User: The target is flavin reductase from Methylobacterium sp. BTF04: MVTPAELRKACAAFGTGVTVVTTREADRDYGMTVNAFLSLSLDPPLIGICIGLRARMLTRIQATGRFAVSVLSDDMADLAWHFAGRGSGATVPAFDDVAGLPIVRGAQAHFVTRLHATIPVGDHLLFVGAVETASRTADNRPLMFHNAAFGALIAPDAKEGAAPLRAVG

The starting nanobody binder, numbered sequentially, is: QVQLVESGGGLVQAGGSLRLSCAASGFTFPILVMYWYRQAPGKEREWVAAIVVISGVTEYADSVKGRFTISRDNAKNTVYLQMNSLKPEDTAVYYCYVIALRSYWGQGTQVTVSA

A model of the two together, with the target as the first chain:
């Protein structure tokens, strides 16, 4: 039987991007840092986020029936710590309003969704969002998460990586 | 007509025990998760415990681990909170919260723990 510690150690090797999940209830904005993000379907357009059973964001999303996802840039580690509940207290988040939901200003990309399904998966819920609006901001580098630490993506040398076709199979 | 009815609250001395119940009725879709939340005077509502219906997985707030037990009657849509070793800081209105197709809050039951 795999232990929680063994599973966490193995999962930590898998590098991910970092998002802030948001919703708006009665003029108040709520946010939570999430790296458990999935693109699920193109048609219909679906994304997923996994949120632990004890997270405050869980009841907010259920109440509003909507959530947004902001993909963070590599200069946003302090913001990521803030919405993970481990910030210094000095961070003042800035949001833009997109389709009625808060989006992190300067985020690389965002998705605005309507809650499509809620699926229990062990000690988490998978929220499936039907995407109503999505957009990509050019030229930002992603905030990365690996081995329980935030980092940055290092660009490959342009001359060596210019033609990256790979065999399928 | 979805209904959540909490019961079992009351006044108890510190160190004592209470058992809360939340009976869920009128659901036409499967209940997925059942929760207990609480709200002390002047504070925000806070999560206490959760149980995932299908798997039986439970989670607890750190402040109640080892003292409170969430459980479910297999034959009923009823969730329980067994509260042992009660402390004055456990004084609050306790709410049932249920996720199915939609989510629902109960009306709450008062728990008062005297010093």

Model: All structures and effects described here are computational predictions, not measurements, and real binding may differ.

User: Is binding to the target enhanced by the P30K/V57F mutant?

Model: No, it is predicted to be greatly diminished. In CDR1, Pro30 has no steady target contact, while Val57 in CDR2 rests against the target's Gly122 and Asp123. The mutant has no reliable pose, and neither substitution can be singled out.

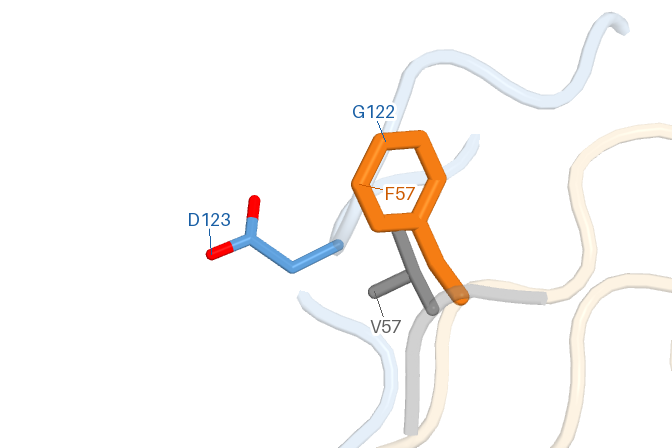
V57F beside target Gly122 and Asp123, with the old side chain gray, the new one orange and target residues blue. Throughout, dashed lines are the polar contacts of just the one model drawn; only those that persist from model to model count as bonds in the text.

User: Say we engineer I54S/V57F into the binder. Gain, loss, or no real change?

Model: A large predicted loss. The model cannot place this mutant confidently either. Both mutants share Phe57, but this one also replaces CDR2's Ile54, which makes no consistent contact, so the cause is unclear.

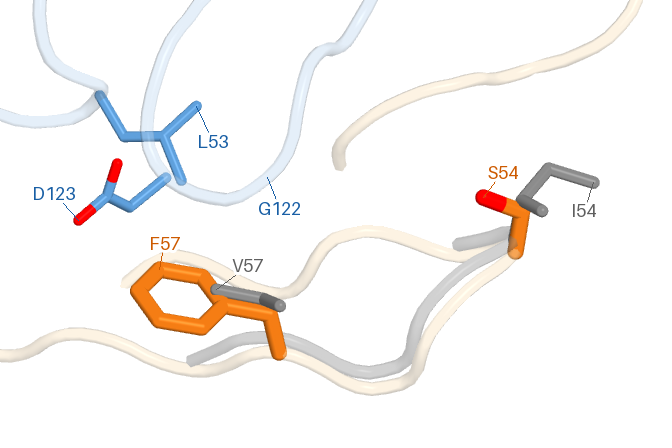
I54S/V57F overlaid on the template's pose, near target Leu53, Gly122 and Asp123.

User: Does V57R/S103Q make this a better binder?

Model: No, a much worse one in the model. Val57 and CDR3's Ser103, which lies against the target's Gln62, both become longer. Arginine could in principle pair with the target's Asp123, but no dependable pose emerges to support that.

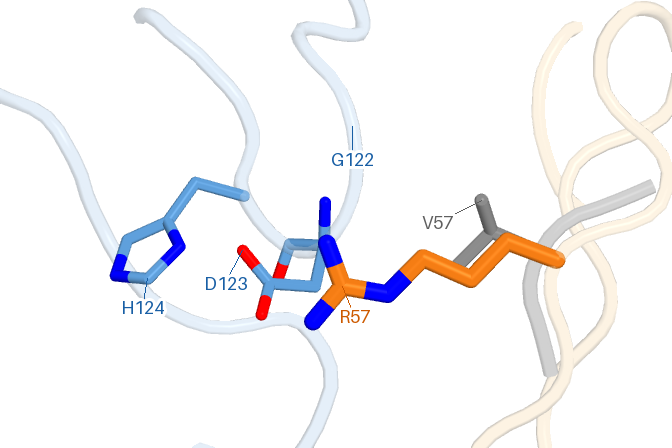
V57R overlaid on the template's pose, near target Gly122, Asp123 and His124.

User: Is binding enhanced by I54S alone?

Model: No, predicted binding is sharply diminished. The binder loses its defined placement even though Ile54 has no steady contact, so contacts offer no explanation. Ser54 could by itself account for the I54S/V57F result.

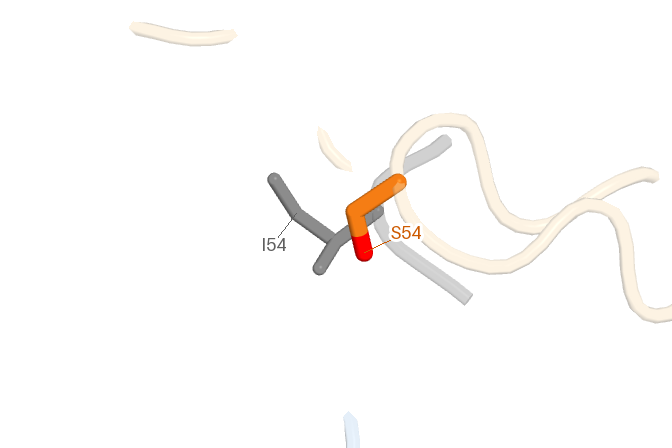
I54S overlaid on the template's pose, with no target residue close enough to draw.

User: Say we introduce Y35D/Y97S. Gain, loss, or no real change?

Model: A large computed loss. The binder's Tyr35 hydrogen-bonds to the backbone of target Leu53 and touches Leu58, while its Tyr97 packs against target Thr59. The mutant finds no convincing pose, plausibly because short polar side chains cannot fill the space of two aromatic rings.

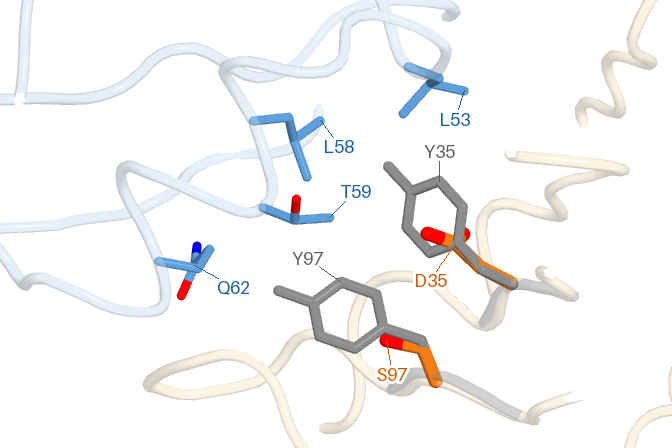
Y35D/Y97S overlaid on the template's pose, near target Leu53, Leu58, Thr59 and Gln62.

User: Does A50Q/E59W improve the binder?

Model: No, it is predicted to be far worse. In CDR2, Ala50 grazes the target's Leu53, and Glu59 sits near the like-charged target Asp123. Removing that charge sounds helpful, but the pose becomes uncertain, perhaps because the larger side chains crowd the interface.

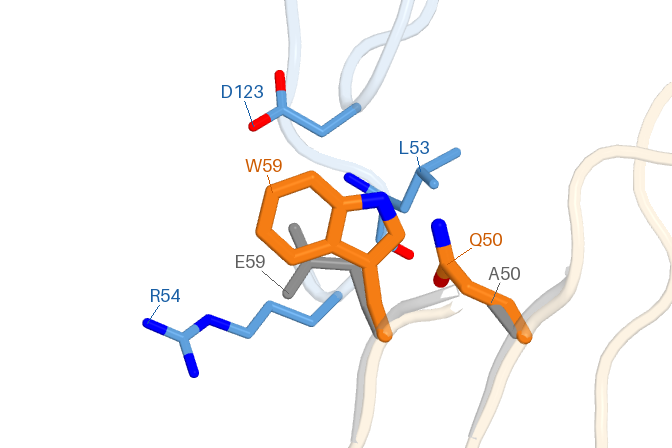
A50Q/E59W overlaid on the template's pose, near target Leu53, Arg54 and Asp123.

User: Is binding enhanced by L101K/R102K?

Model: Yes, enhanced in the prediction, and this mutant becomes the template. CDR3 position 101 has no steady contact before or after, and Lys102 only brushes the target's Gln62, as Arg102 does. Elsewhere, the binder's Leu32 adds target Thr118 to its contact with Pro120, so the benefit may be indirect.

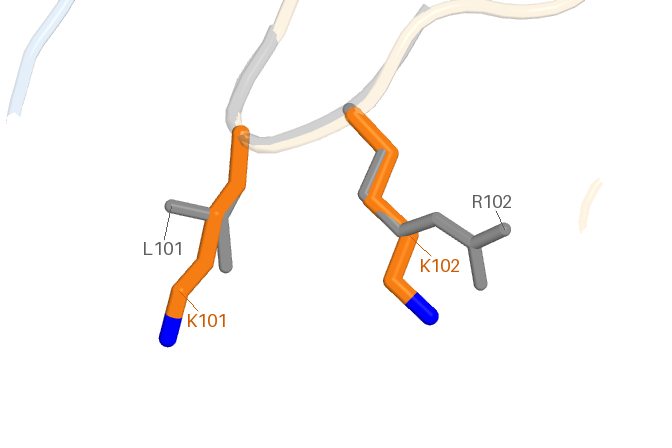
L101K/R102K, with no target residue close enough to draw.

User: Say we add F29D/I54S. Gain, loss, or no real change?

Model: A predicted gain, and both substitutions join the template. Neither position engages the target steadily, before or after, so contacts do not explain it. Given its earlier result, Ser54 seems to depend on context, whether Asp29 or the new lysines.

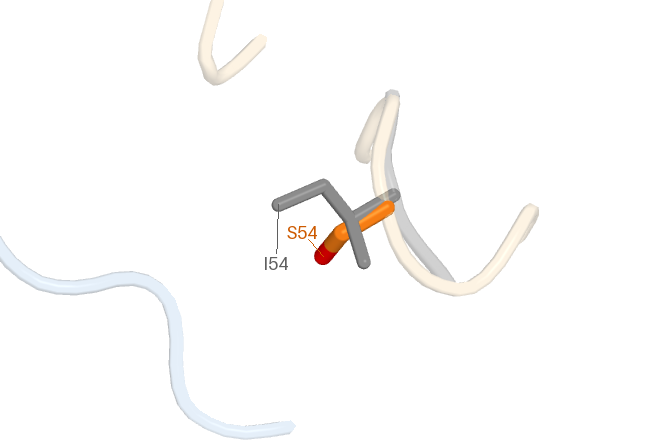
I54S, with no target residue near enough to show.

User: Does A50G/S103E make it a better binder?

Model: No, a worse one by prediction. Position 50 makes no steady contact either way. Glu103 trades serine's contact with target Gln62 for packing on Ala63 and a salt bridge to Arg60, but also approaches the target's Glu25. That repulsion, or glycine's flexibility, may outweigh the new contacts.

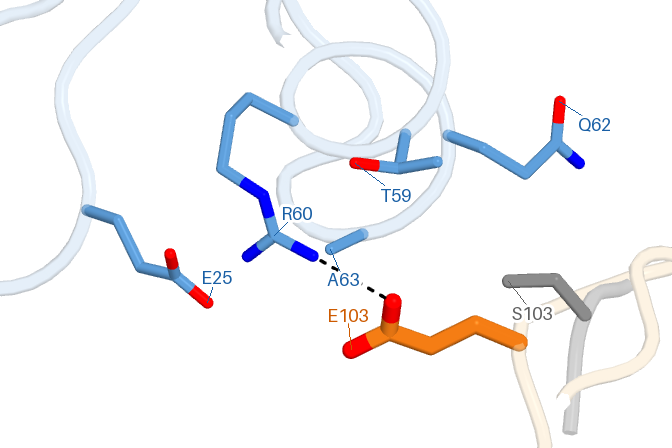
S103E among target Glu25, Arg60, Gln62 and Ala63.

User: Is binding enhanced by L32R/V52F?

Model: No, it is expected to be severely diminished. The template's Leu32 packs against target Thr118 and Pro120, and its Val52 against Leu53. The mutant has no trustworthy pose, possibly because charge or extra bulk fits this largely nonpolar patch poorly.

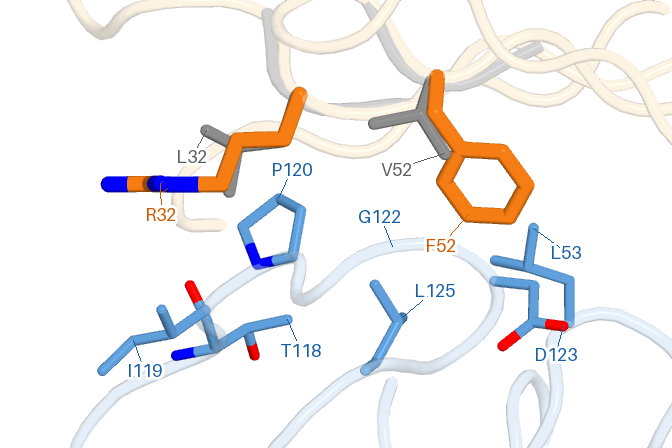
L32R/V52F overlaid on the template's pose, near target Leu53, Thr118 and Pro120.

User: Say we make V57F on its own. Gain, loss, or no real change?

Model: A computed gain, carried into the template. Phe57 keeps valine's contacts with target Gly122 and Asp123 and also reaches Leu53, while the binder's Glu59 is no longer close to Asp123. The ring probably helps by bridging the two target loops. Its earlier losses may reflect the accompanying substitutions or the older template.

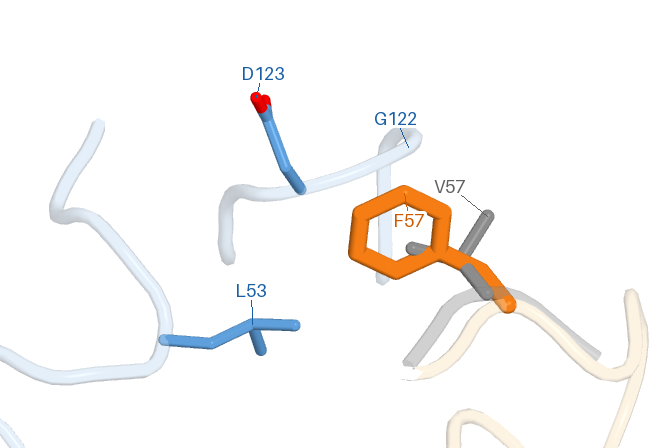
V57F beside target Leu53, Gly122 and Asp123.

User: Does Y35W/I99H yield a better binder?

Model: No, a far worse one in the model. Trp35 keeps the backbone hydrogen bond to target Leu53 but packs on Leu58 and Leu125 instead of Leu53. Where Ile99 leans on target Gln62, His99 hydrogen-bonds to it and touches Thr118. Other contacts form too, but the binder's Leu32 loses Thr118 and its Val52 loses Pro120, suggesting a less favorable seating.

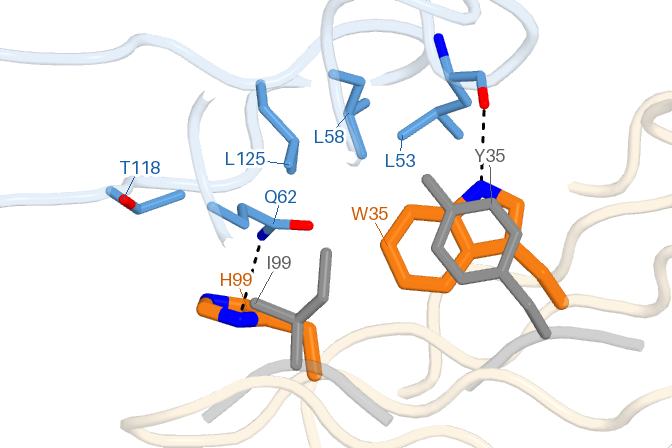
Y35W/I99H among target Leu53, Leu58, Gln62, Thr118 and Leu125.

User: Is binding enhanced by F57E?

Model: No, it is predicted to be diminished. Of the ring's three target contacts, Glu57 retains only Gly122, and the binder's Glu59 is again near Asp123. Lost nonpolar packing and negative charge beside an acidic loop are likely reasons.

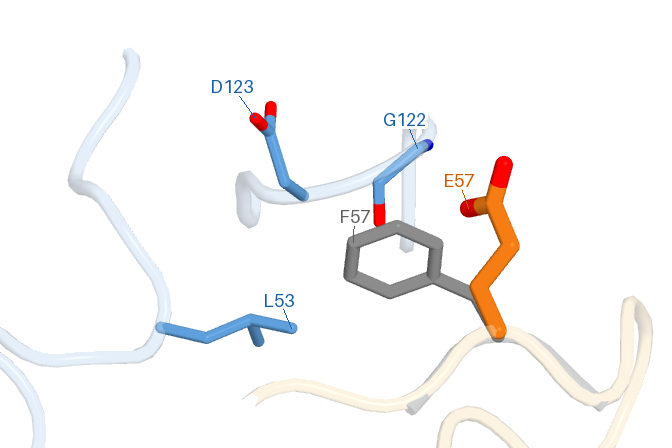
F57E beside target Leu53, Gly122 and Asp123.

User: Say we introduce S103D. Gain, loss, or no real change?

Model: A modelled loss. Asp103 lies against the target's Gln62 just as serine does, so contacts leave this unexplained. Together with the Glu103 mutant, it suggests that negative charge is unwelcome here.

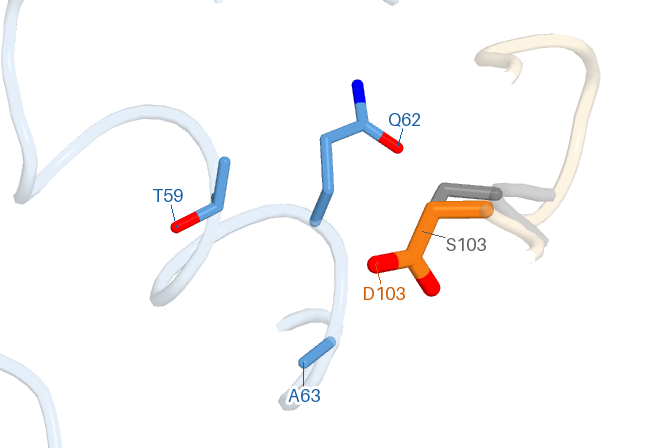
S103D near target Thr59, Gln62 and Ala63.

User: Does L32H/F57L make this a better binder?

Model: No, a much worse one by prediction. His32 keeps target Pro120 but loses Thr118, and Leu57 touches only Asp123. The binder's Tyr35 and Val52 also lose packing, and its Glu59 nears Asp123 again. A salt bridge from binder Asp62 to target Arg54 apparently fails to compensate. Either substitution could be responsible.

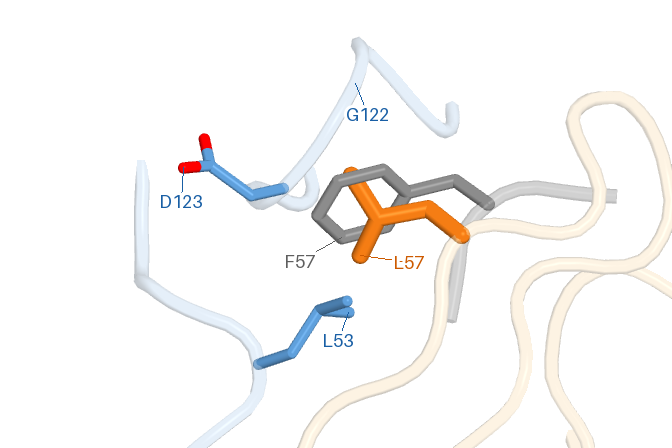
F57L near target Leu53, Gly122 and Asp123.

User: Which design is best overall, and what does this target want?

Model: The best carries F29D/I54S/V57F/L101K/R102K and is predicted to bind far better than the start, with a moderately confident interface: QVQLVESGGGLVQAGGSLRLSCAASGFTDPILVMYWYRQAPGKEREWVAAIVVSSGFTEYADSVKGRFTISRDNAKNTVYLQMNSLKPEDTAVYYCYVIAKKSYWGQGTQVTVSA

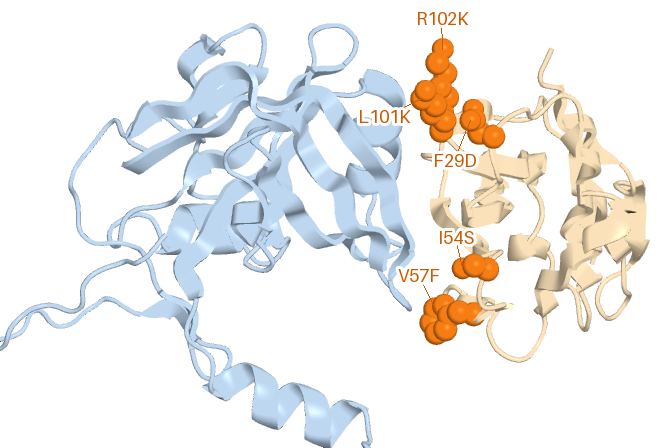
The final complex, target pale blue and binder pale orange, with side chains that differ from the start as orange spheres.

Model: The predictions favor an aromatic ring at binder position 57, spanning the target's Leu53, Gly122 and Asp123. They also favor aliphatic Leu32 and Val52 around target Pro120, and Tyr35 hydrogen-bonded to the Leu53 backbone. Against the target's helix, Tyr97 covers Thr59, while Ile99 and small, neutral Ser103 meet Gln62. Support for most of these comes from paired substitutions, so individual requirements remain tentative.

Three framework contacts are untested: Glu44 pairing with target Arg56, Trp47 on Arg54 and Trp105 on Thr59. The polar residues at binder positions 29, 54, 101 and 102 appear to help indirectly, with no single one isolated as the cause.

The predictions argue against acidic residues at binder positions 57 and 103 and, less certainly, against shrinking the tyrosines, making position 32 polar, or adding bulk at 35, 50 or 52.